Designing a nanobody against maize profilin-8

The target is profilin-8 from Zea mays, a member of a family of small actin-binding proteins. The site spans its N-terminal and C-terminal helices, along with a neighbouring strand and loops.

Target sequence: SWQAYVDEHLMCEIEGHHLTSAAIVGHDGAAWAQSTAFPEFKTEDMANIMKDFDEPGHLAPTGLFLGPTKYMVIQGEPGAVIRGKKGSGGITVKKTGQALVVGIYDEPMTPGQCNMVVERLGDYLLKQGL

Starting nanobody: EVQLVESGGGLVQPGGSLRLSCAASGFTFSDAIMSWVRQAPGKGLEWIGTIFPGGSTKYNPSLKSLVTISRDNSKNTLYLQMNSLRAEDTATYYCAASEPGVIGGIPVFVDYWGQGTTVTVSS

A model of the two together, with the target as the first chain:
């Protein structure tokens, strides 16, 4: 199940730490699966993320929103990965052909650990043609 | 036991329409990536289209104007609507599923295929 991918491959322990929350979301904004703590989000939030993948820099002046939560967009990989910061935590969004793999972290997990776990699953999905 | 059972095939006149159904059981239908594939007599497999979790679709560009794929998760059923049928649409139509899973801690996809339903387009 997609929930097993979230629970076992996103919310798994990485070097003694865990993501705060995670989700796999279709490009149209429909959640395929999410952890219990994943923030509520609007369809517009995913549409804006998709627009930044299509037009890199779209989110930089305004930030990345998930409902009321705002992340400052930091250096990502144009068309492939969006990364954001909020306080001691942040977010990584990996685009695949059909989905977005999303991980949210806070300290003690590092941004690099979040990037690794999110992008690892995203790369696997891309390899499977997703 | 996983089953995919196609139905709705048969003889149809050129220009006609037909809706095929695929009844699914034995797996979590709403998680599955579902596809329609056809094989004309003496030809290879031709991908028609795919419907993803959440309902988005992707189609073979050569067939896009003639077909519509939909799913009803409450009935575990995949549909293929075909319009303006021609003799070259004569084929066996297969339902296929790809289910995400985790085996031994490793993410995998498990594929399932139906037995097919035959559509014949003839005067």
């Amino acid at each position: 199940s997609w929930q097993a991918y979230v629970d076992e491959h996103l919310m798994c322990e990485i070097e003694g730490h865990h993501l705060t929350s995670a989700a796999i979301v279709g490009h149209d904004g429909a959640a395929w699966a999410q952890s219990t703590a994943f923030p509520e989000f609007k369809t517009e939030d995913m549409a804006n993320i998709m627009k930044d993948f299509d037009e890199p820099g779209h989110l930089a002046p305004t930030g990345l929103f998930l409902g009321p939560t705002k992340y400052m967009v930091i250096q990502g990989e144009p068309g492939a990965v969006i990364r954001g910061k909020k306080g001691s935590g942040g977010i990584t969004v990996k685009k695949t052909g059909q989905a977005l793999v999303v991980g949210i972290y806070d300290e003690p997990m590092t941004p690099g650990q979040c990037n690794m776990v999110v992008e690892r699953l995203g790369d696997y999905l891309l390899k499977q043609g997703l | 036991e996983v089953q995919l059972v196609e139905s709705g095939g048969g003889l149809v006149q050129p220009g006609g329409s037909l809706r095929l159904s695929c009844a699914a059981s034995g797996f979590t239908f709403s998680d599955a990536i579902m596809s329609w594939v056809r094989q004309a007599p003496g030809k290879g497999l031709e991908w028609i289209g795919t419907i993803f979790p959440g309902g988005s679709t992707k189609y073979n560009p050569s067939l896009k104007s003639l077909v519509t794929i939909s799913r009803d998760n409450s009935k575990n059923t995949l549909y293929l609507q075909m319009n303006s049928l021609r003799a070259e649409d004569t084929a066996t139509y297969y339902c296929a599923a790809s289910e995400p899973g985790v085996i031994g801690g490793i993410p995998v996809f498990v594929d399932y295929w139906g037995q097919g339903t035959t559509v014949t387009v003839s005067s």

All structures and binding changes described here are computational predictions rather than experimental observations. Numbering runs sequentially along each chain and follows no antibody scheme. Every mutation is made in the binder, and each mutant is built on and compared with the running best, initially the starting nanobody.

1. Problem: Val102 in CDR3 rests against target Ala4, Tyr5 and Glu8. What does Val102 to Asn do? Solution: Predicted affinity is lower. Asn hydrogen-bonds to target Glu8 and His9, but these bonds probably do not repay the lost nonpolar packing on the helix.

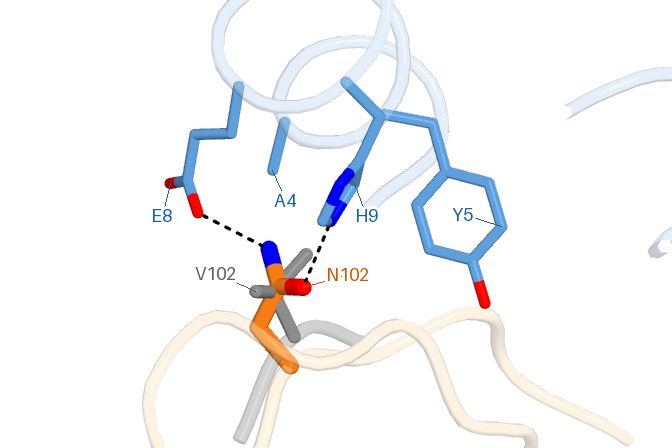
Val102 to Asn, with the old side chain gray, the new one orange, and target Ala4, Tyr5, Glu8 and His9 blue. Dashes in these pictures mark polar contacts in a single prediction; a bond that most other predictions lack is treated as absent in the text.

2. Problem: Phe109 in CDR3 bridges both helices, touching target Trp2, Tyr5, Tyr124, Leu125, Gln128 and Leu130. How does Phe109 to Leu fare? Solution: The mutant is predicted to bind worse. Leu gains a backbone hydrogen bond to target Tyr124 but packs only against Trp2, Gln128 and Leu130. Binder Pro53 also loses its backbone hydrogen bond to target Trp32, and the losses apparently outweigh new contacts elsewhere.

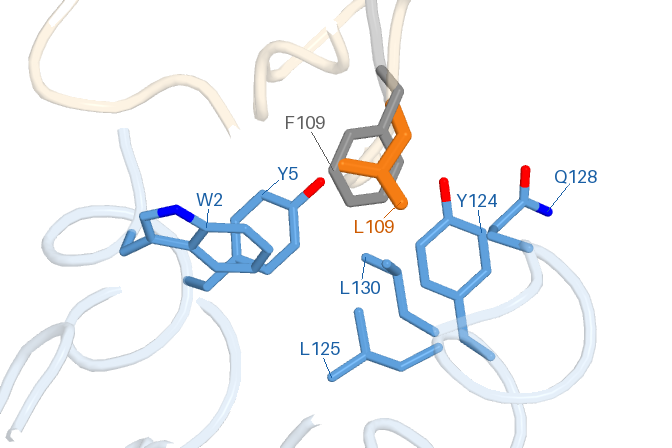
Phe109 to Leu, with target Trp2, Tyr5, Tyr124 and Leu130.

3. Problem: Pro100 in CDR3 nestles against target Ser1, Trp2 and Tyr5, sharing a backbone-to-backbone hydrogen bond with Ser1. What follows from Pro100 to His? Solution: Predicted affinity is far lower. The binder cannot be placed reliably, perhaps because the loop needs proline's compact, rigid ring.

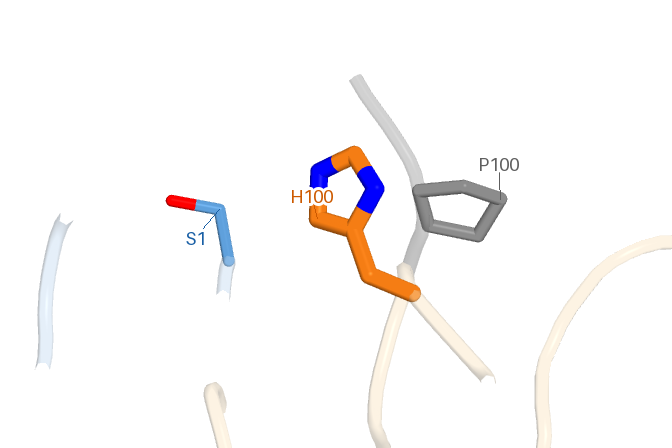
Pro100 to His near target Ser1, with the old binder overlaid on the new pose.

4. Problem: What about Pro100 to Met, which offers target Ser1, Trp2 and Tyr5 a flexible, nonpolar chain? Solution: This mutant is also predicted to bind far worse, and its position on the target is uncertain. Nonpolar character alone seems unable to replace proline's shape.

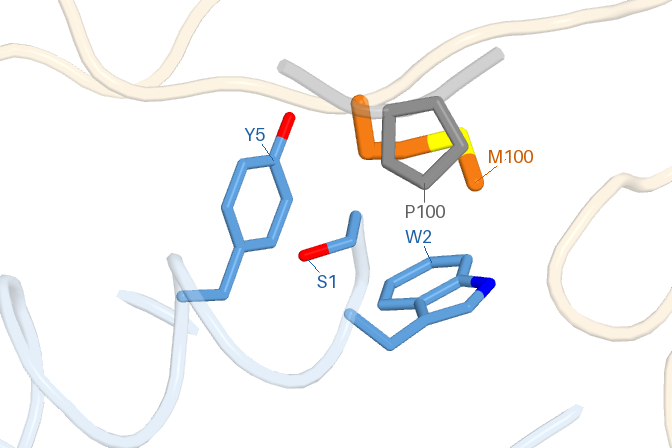
Pro100 to Met, with target Ser1, Trp2 and Tyr5.

5. Problem: Pro100 meets the target's N-terminus, while Pro107 in CDR3 touches target Tyr5, His9 and Tyr124, its backbone hydrogen-bonding to the last. What happens with Pro100 to Trp plus Pro107 to Val? Solution: Predicted affinity is much lower, and no dependable binding arrangement emerges. Losing Pro100 could suffice to explain this, so the effect of Val107 is unknown.

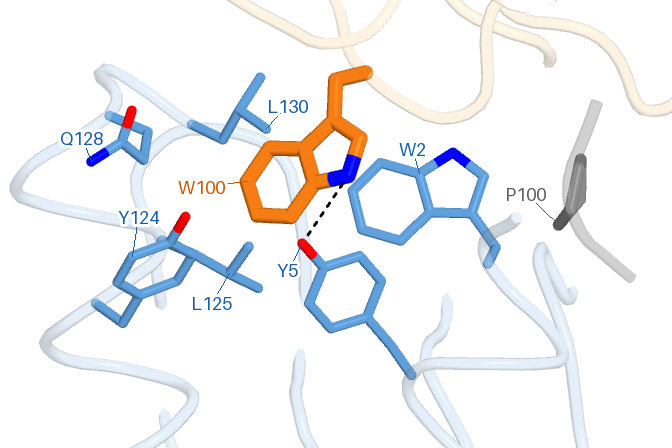
Pro100 to Trp near target Trp2, Tyr5 and Tyr124, with the old binder overlaid on the new pose.

6. Problem: The backbone of Gly101 in CDR3 hydrogen-bonds to target Tyr5. What does Gly101 to Val do? Solution: The mutant is predicted to bind better and becomes the running best. Val only grazes target Ser1 and Tyr5, and the hydrogen bond is gone, so contacts do not explain the gain. Replacing flexible glycine may steady the loop in a suitable shape.

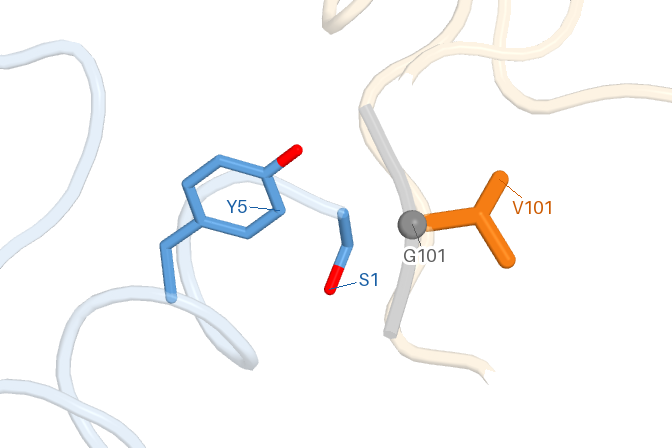
Gly101 to Val, with target Ser1 and Tyr5.

7. Problem: With Val101 in place, Phe109 still spans both target helices. How does Phe109 to Leu fare here? Solution: Predicted affinity is about the same, and Phe stays. Leu touches only target Gln128 and Leu130, but binder Ser56 meets target Asp28, and binder Lys58 hydrogen-bonds to target Gly97 and Gln98. These CDR2 contacts may offset the lost packing.

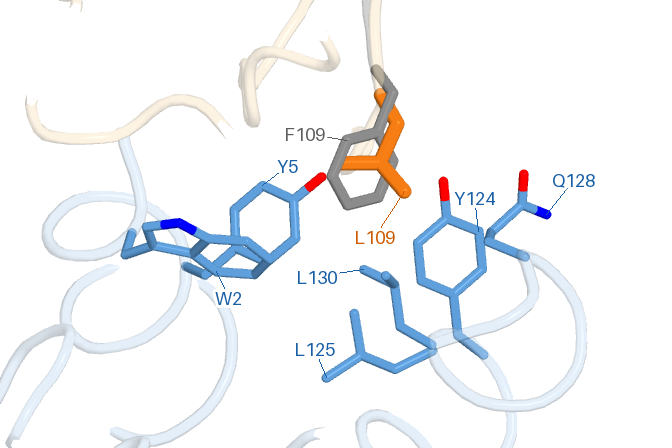
Phe109 to Leu, with target Trp2, Tyr5, Gln128 and Leu130.

8. Problem: Asp31 in CDR1 lies against target Ser1 and Trp2, with a backbone hydrogen bond to Trp2, while Lys58 in CDR2 skims target Gln98. What comes of Asp31 to Ser plus Lys58 to Asn? Solution: Predicted binding is essentially unchanged, and neither is kept. Asn58 hydrogen-bonds to target Gln98, possibly balancing the losses: binder Ser31 and Pro53 no longer pack against target Trp2, and Pro53 loses its bond to target Trp32.

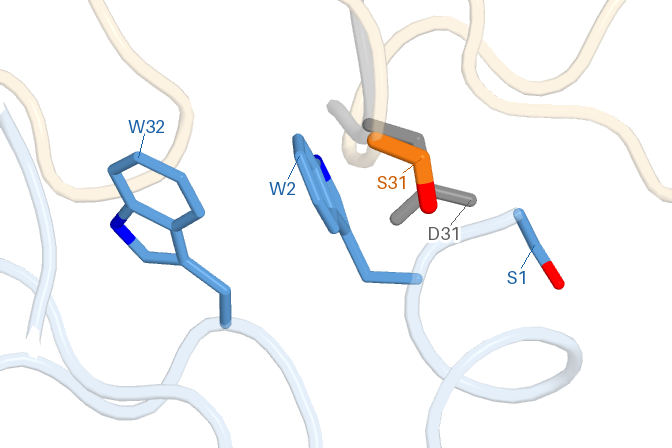
Asp31 to Ser, with target Ser1, Trp2 and Trp32.

9. Problem: Lys58 hardly reaches target Gln98, whereas Phe109 contacts both helices. What if Lys58 to Asn accompanies Phe109 to Leu? Solution: Predicted affinity stays about level, so the running best stands. Asn58 bonds to target Gln98, and Leu109 retains target Gln128 and Leu130. Since Leu alone gives a similar result, Asn seems to add little here.

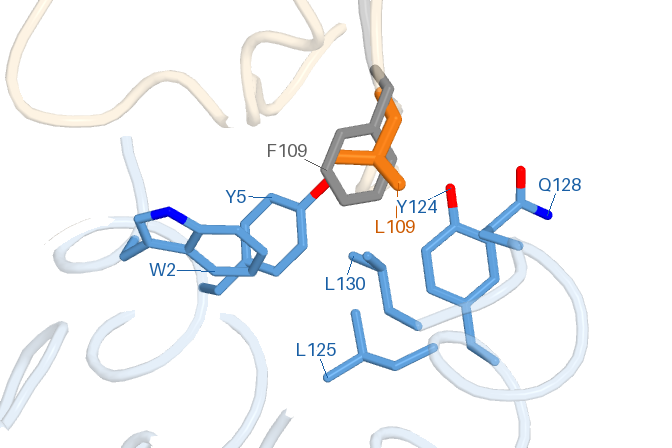
Phe109 to Leu, with target Tyr124, Leu125, Gln128 and Leu130.

10. Problem: Asp31 sits on target Ser1 and Trp2. What does Asp31 to Ser do alone? Solution: It is predicted to bind worse. Ser keeps the backbone bond to target Trp2 but loses the packing, and binder Pro53 gives up its Trp2 contact and Trp32 bond. This looser fit is the likely cost, which Asn58 may have offset in mutant 8.

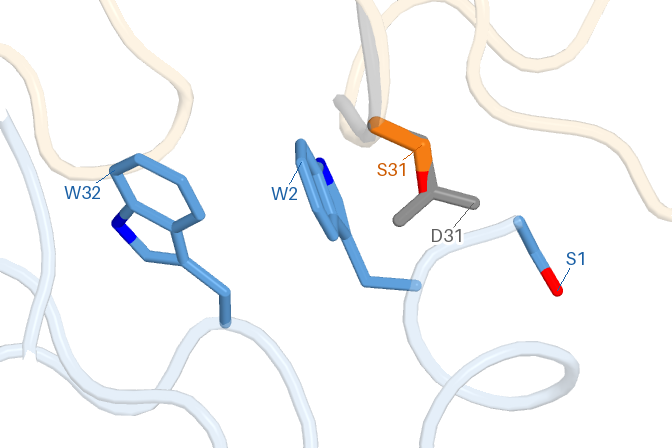
Asp31 to Ser beside target Ser1, Trp2 and Trp32.

11. Problem: Ser98 in CDR3 has no consistent target contact, while Phe109 lies across both helices. How does Ser98 to Arg fare with Phe109 to Leu? Solution: Predicted affinity is slightly higher, and both join Val101 in the running best. Arg's long side chain hydrogen-bonds to the backbone of target Gln128, while Leu touches Gln128 and Leu130. Leu alone is neutral in mutant 7, so Arg probably supplies the gain.

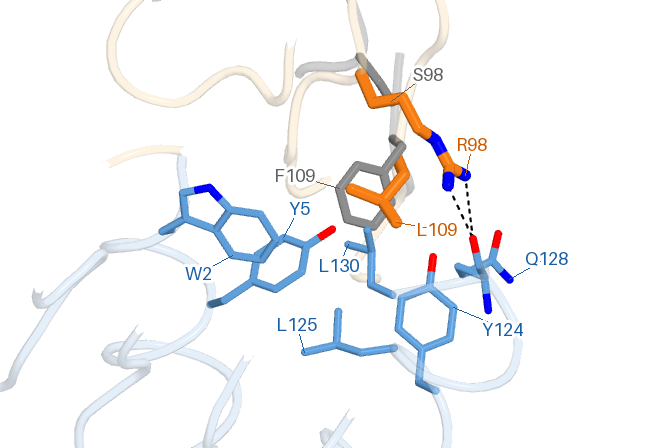
Ser98 to Arg and Phe109 to Leu, with target Tyr124, Gln128 and Leu130.

12. Problem: Asp31 still contacts target Ser1 and Trp2. What does Asp31 to Ser do in this running best? Solution: The mutant is predicted to bind slightly better, and Ser31 is carried forward. It keeps the Ser1 contact and the backbone bond, and its hydroxyl adds a bond to the backbone of target Trp2. Binder Pro53 also stays bonded to target Trp32, which may help explain the contrast with mutant 10.

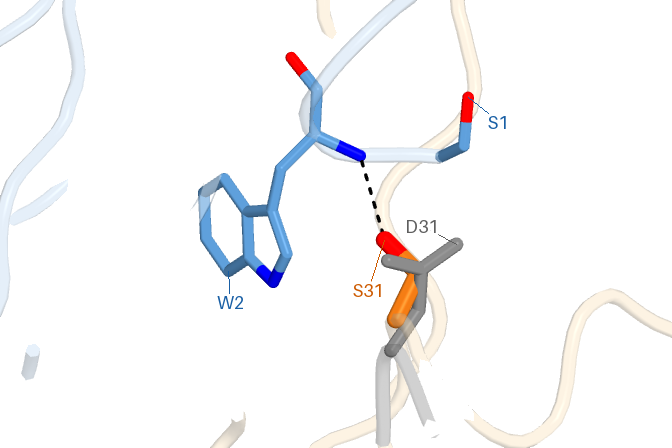
Asp31 to Ser, with target Ser1 and Trp2.

13. Problem: Val108 in CDR3 hydrogen-bonds to target Tyr5 through its backbone. What follows from Val108 to Gly? Solution: Predicted affinity is lower. That bond survives, but binder Ser31 loses target Ser1, and target Trp32 loses its contact with binder Ile33 and its bond to Pro53. Glycine may loosen the loop and shift the wider interface.

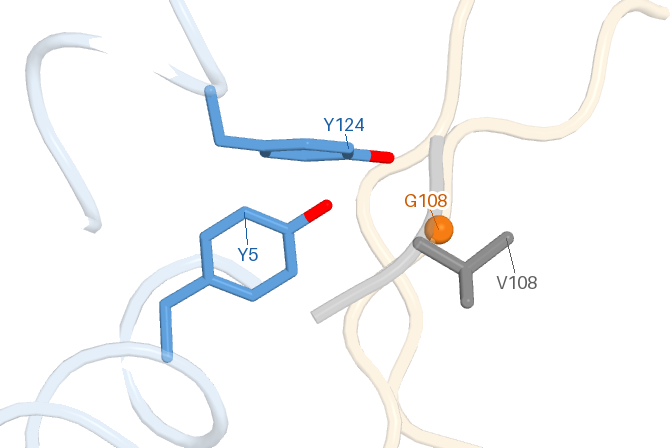
Val108 to Gly, with target Tyr5 and Tyr124.

14. Problem: Ile33 in CDR1 fits against target Trp2, Trp32 and Leu130, while Val101 brushes target Ser1 and Tyr5. What happens with Ile33 to Leu plus Val101 to Pro? Solution: The pair is predicted to bind far worse. Leu33 misses target Leu130, Pro101 remains marginal, and binder Val102 and Gly105 lose contacts with target Tyr5 and His9, respectively. Altered branching or a distorted loop could be responsible, but the effects cannot be separated.

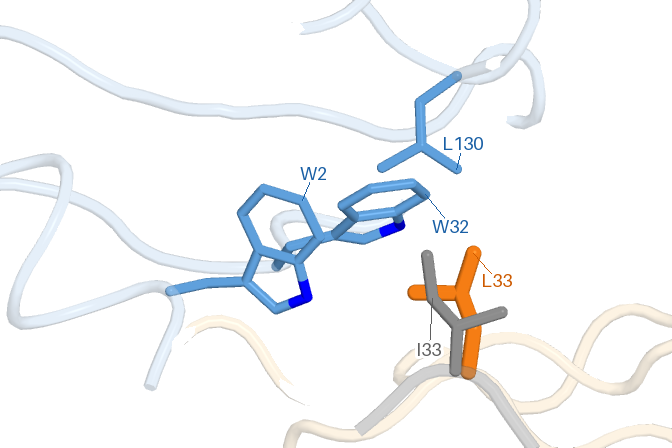
Ile33 to Leu, with target Trp2, Trp32 and Leu130.

15. Problem: Leu109 now touches target Tyr124, Gln128 and Leu130, with a backbone bond to Tyr124. What does Leu109 to Trp do? Solution: Predicted affinity is far lower. Trp reaches target Trp2 but loses the backbone bond, and the binder sheds contacts with target Trp32 and Leu121. The double ring is probably too bulky for a space that accepts Phe or Leu.

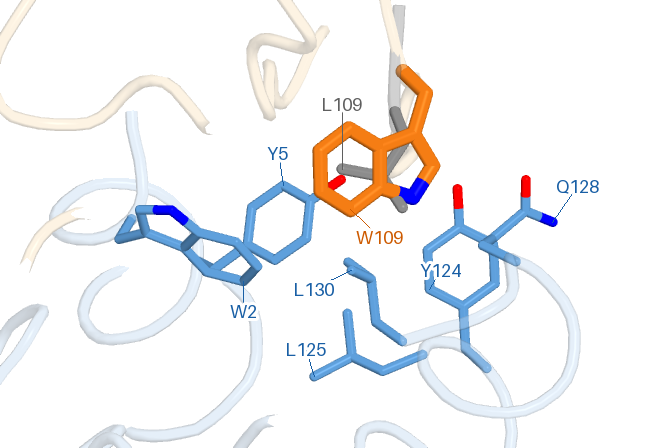
Leu109 to Trp, with target Trp2, Tyr124, Gln128 and Leu130.

16. Problem: Lys58 lightly touches target Gln98, and Ile106 in CDR3 has no lasting target contact. What comes of Lys58 to Asp plus Ile106 to Thr? Solution: The mutant is predicted to bind slightly worse. Neither new residue engages the target steadily. The cost may be indirect, since binder Pro53 and Gly105 lose their bonds to target Trp32 and His9.

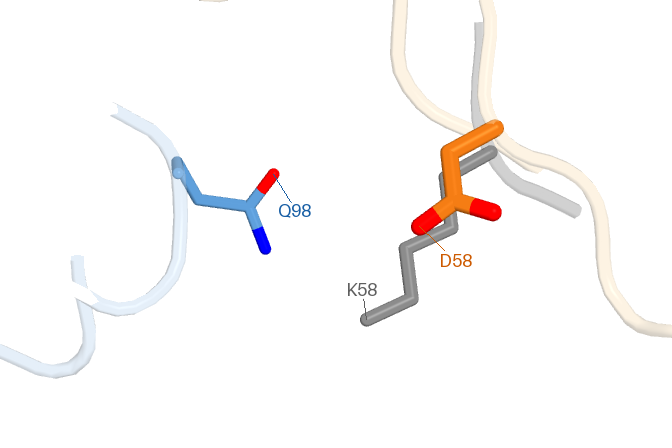
Lys58 to Asp, with target Gln98.

17. Problem: Ile33 contacts target Trp2, Trp32 and Leu130, while Pro53 in CDR2 both rests on and hydrogen-bonds to Trp32. How does Ile33 to Trp fare with Pro53 to Met? Solution: Predicted affinity is much lower. Met53 touches both target tryptophans but lacks the backbone bond, binder Trp33 misses target Trp32, and Arg98 loses its bond to target Gln128. Either larger side chain, or both, may crowd this patch.

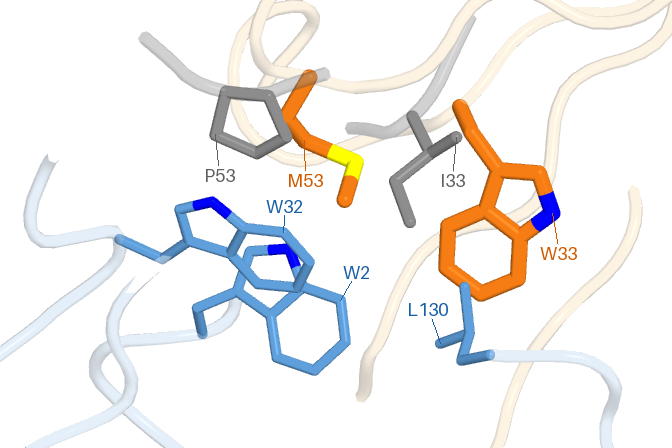
Ile33 to Trp and Pro53 to Met, with target Trp2, Trp32 and Leu130.

The overall best is mutant 12, which carries Asp31 to Ser, Ser98 to Arg, Gly101 to Val and Phe109 to Leu. It is predicted to bind far better than the starting nanobody, with a confidently modelled interface.

Final nanobody: EVQLVESGGGLVQPGGSLRLSCAASGFTFSSAIMSWVRQAPGKGLEWIGTIFPGGSTKYNPSLKSLVTISRDNSKNTLYLQMNSLRAEDTATYYCAAREPVVIGGIPVLVDYWGQGTTVTVSS

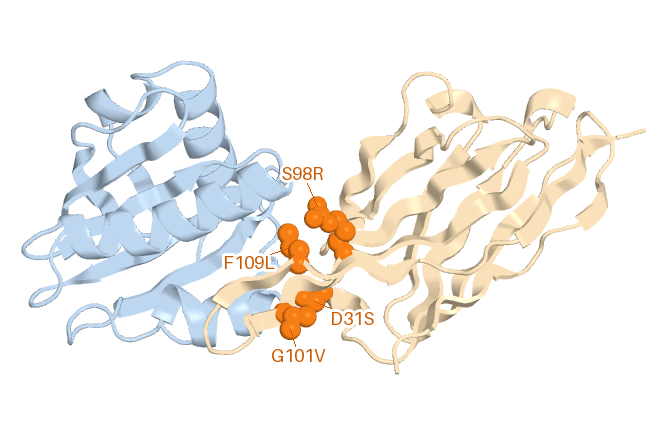
The whole final complex, with the target pale blue, the binder pale orange and side chains that differ from the start as orange spheres.

The predictions favor compact, mostly nonpolar binder side chains against this target's aromatic surface. In CDR3, Pro100, Val102 and Pro107 cover the N-terminal helix around target Tyr5, while Val101 and Val108 are preferred over glycine, perhaps for loop shape. At the target's C-terminal end, they favor binder Leu109 paired with Arg98, which reaches the backbone of target Gln128. Binder Ile33, Phe52 and Pro53 cover target Trp32, and the small, polar Ser31 helps only in the design already carrying Arg98 and Leu109.

The predictions argue against replacing binder Pro100, putting polar Asn at 102, placing Trp at 109, or enlarging 33 and 53 together. They also favor preserving the backbone bond from binder Pro53 to target Trp32, since no mutant that loses it is predicted to bind better.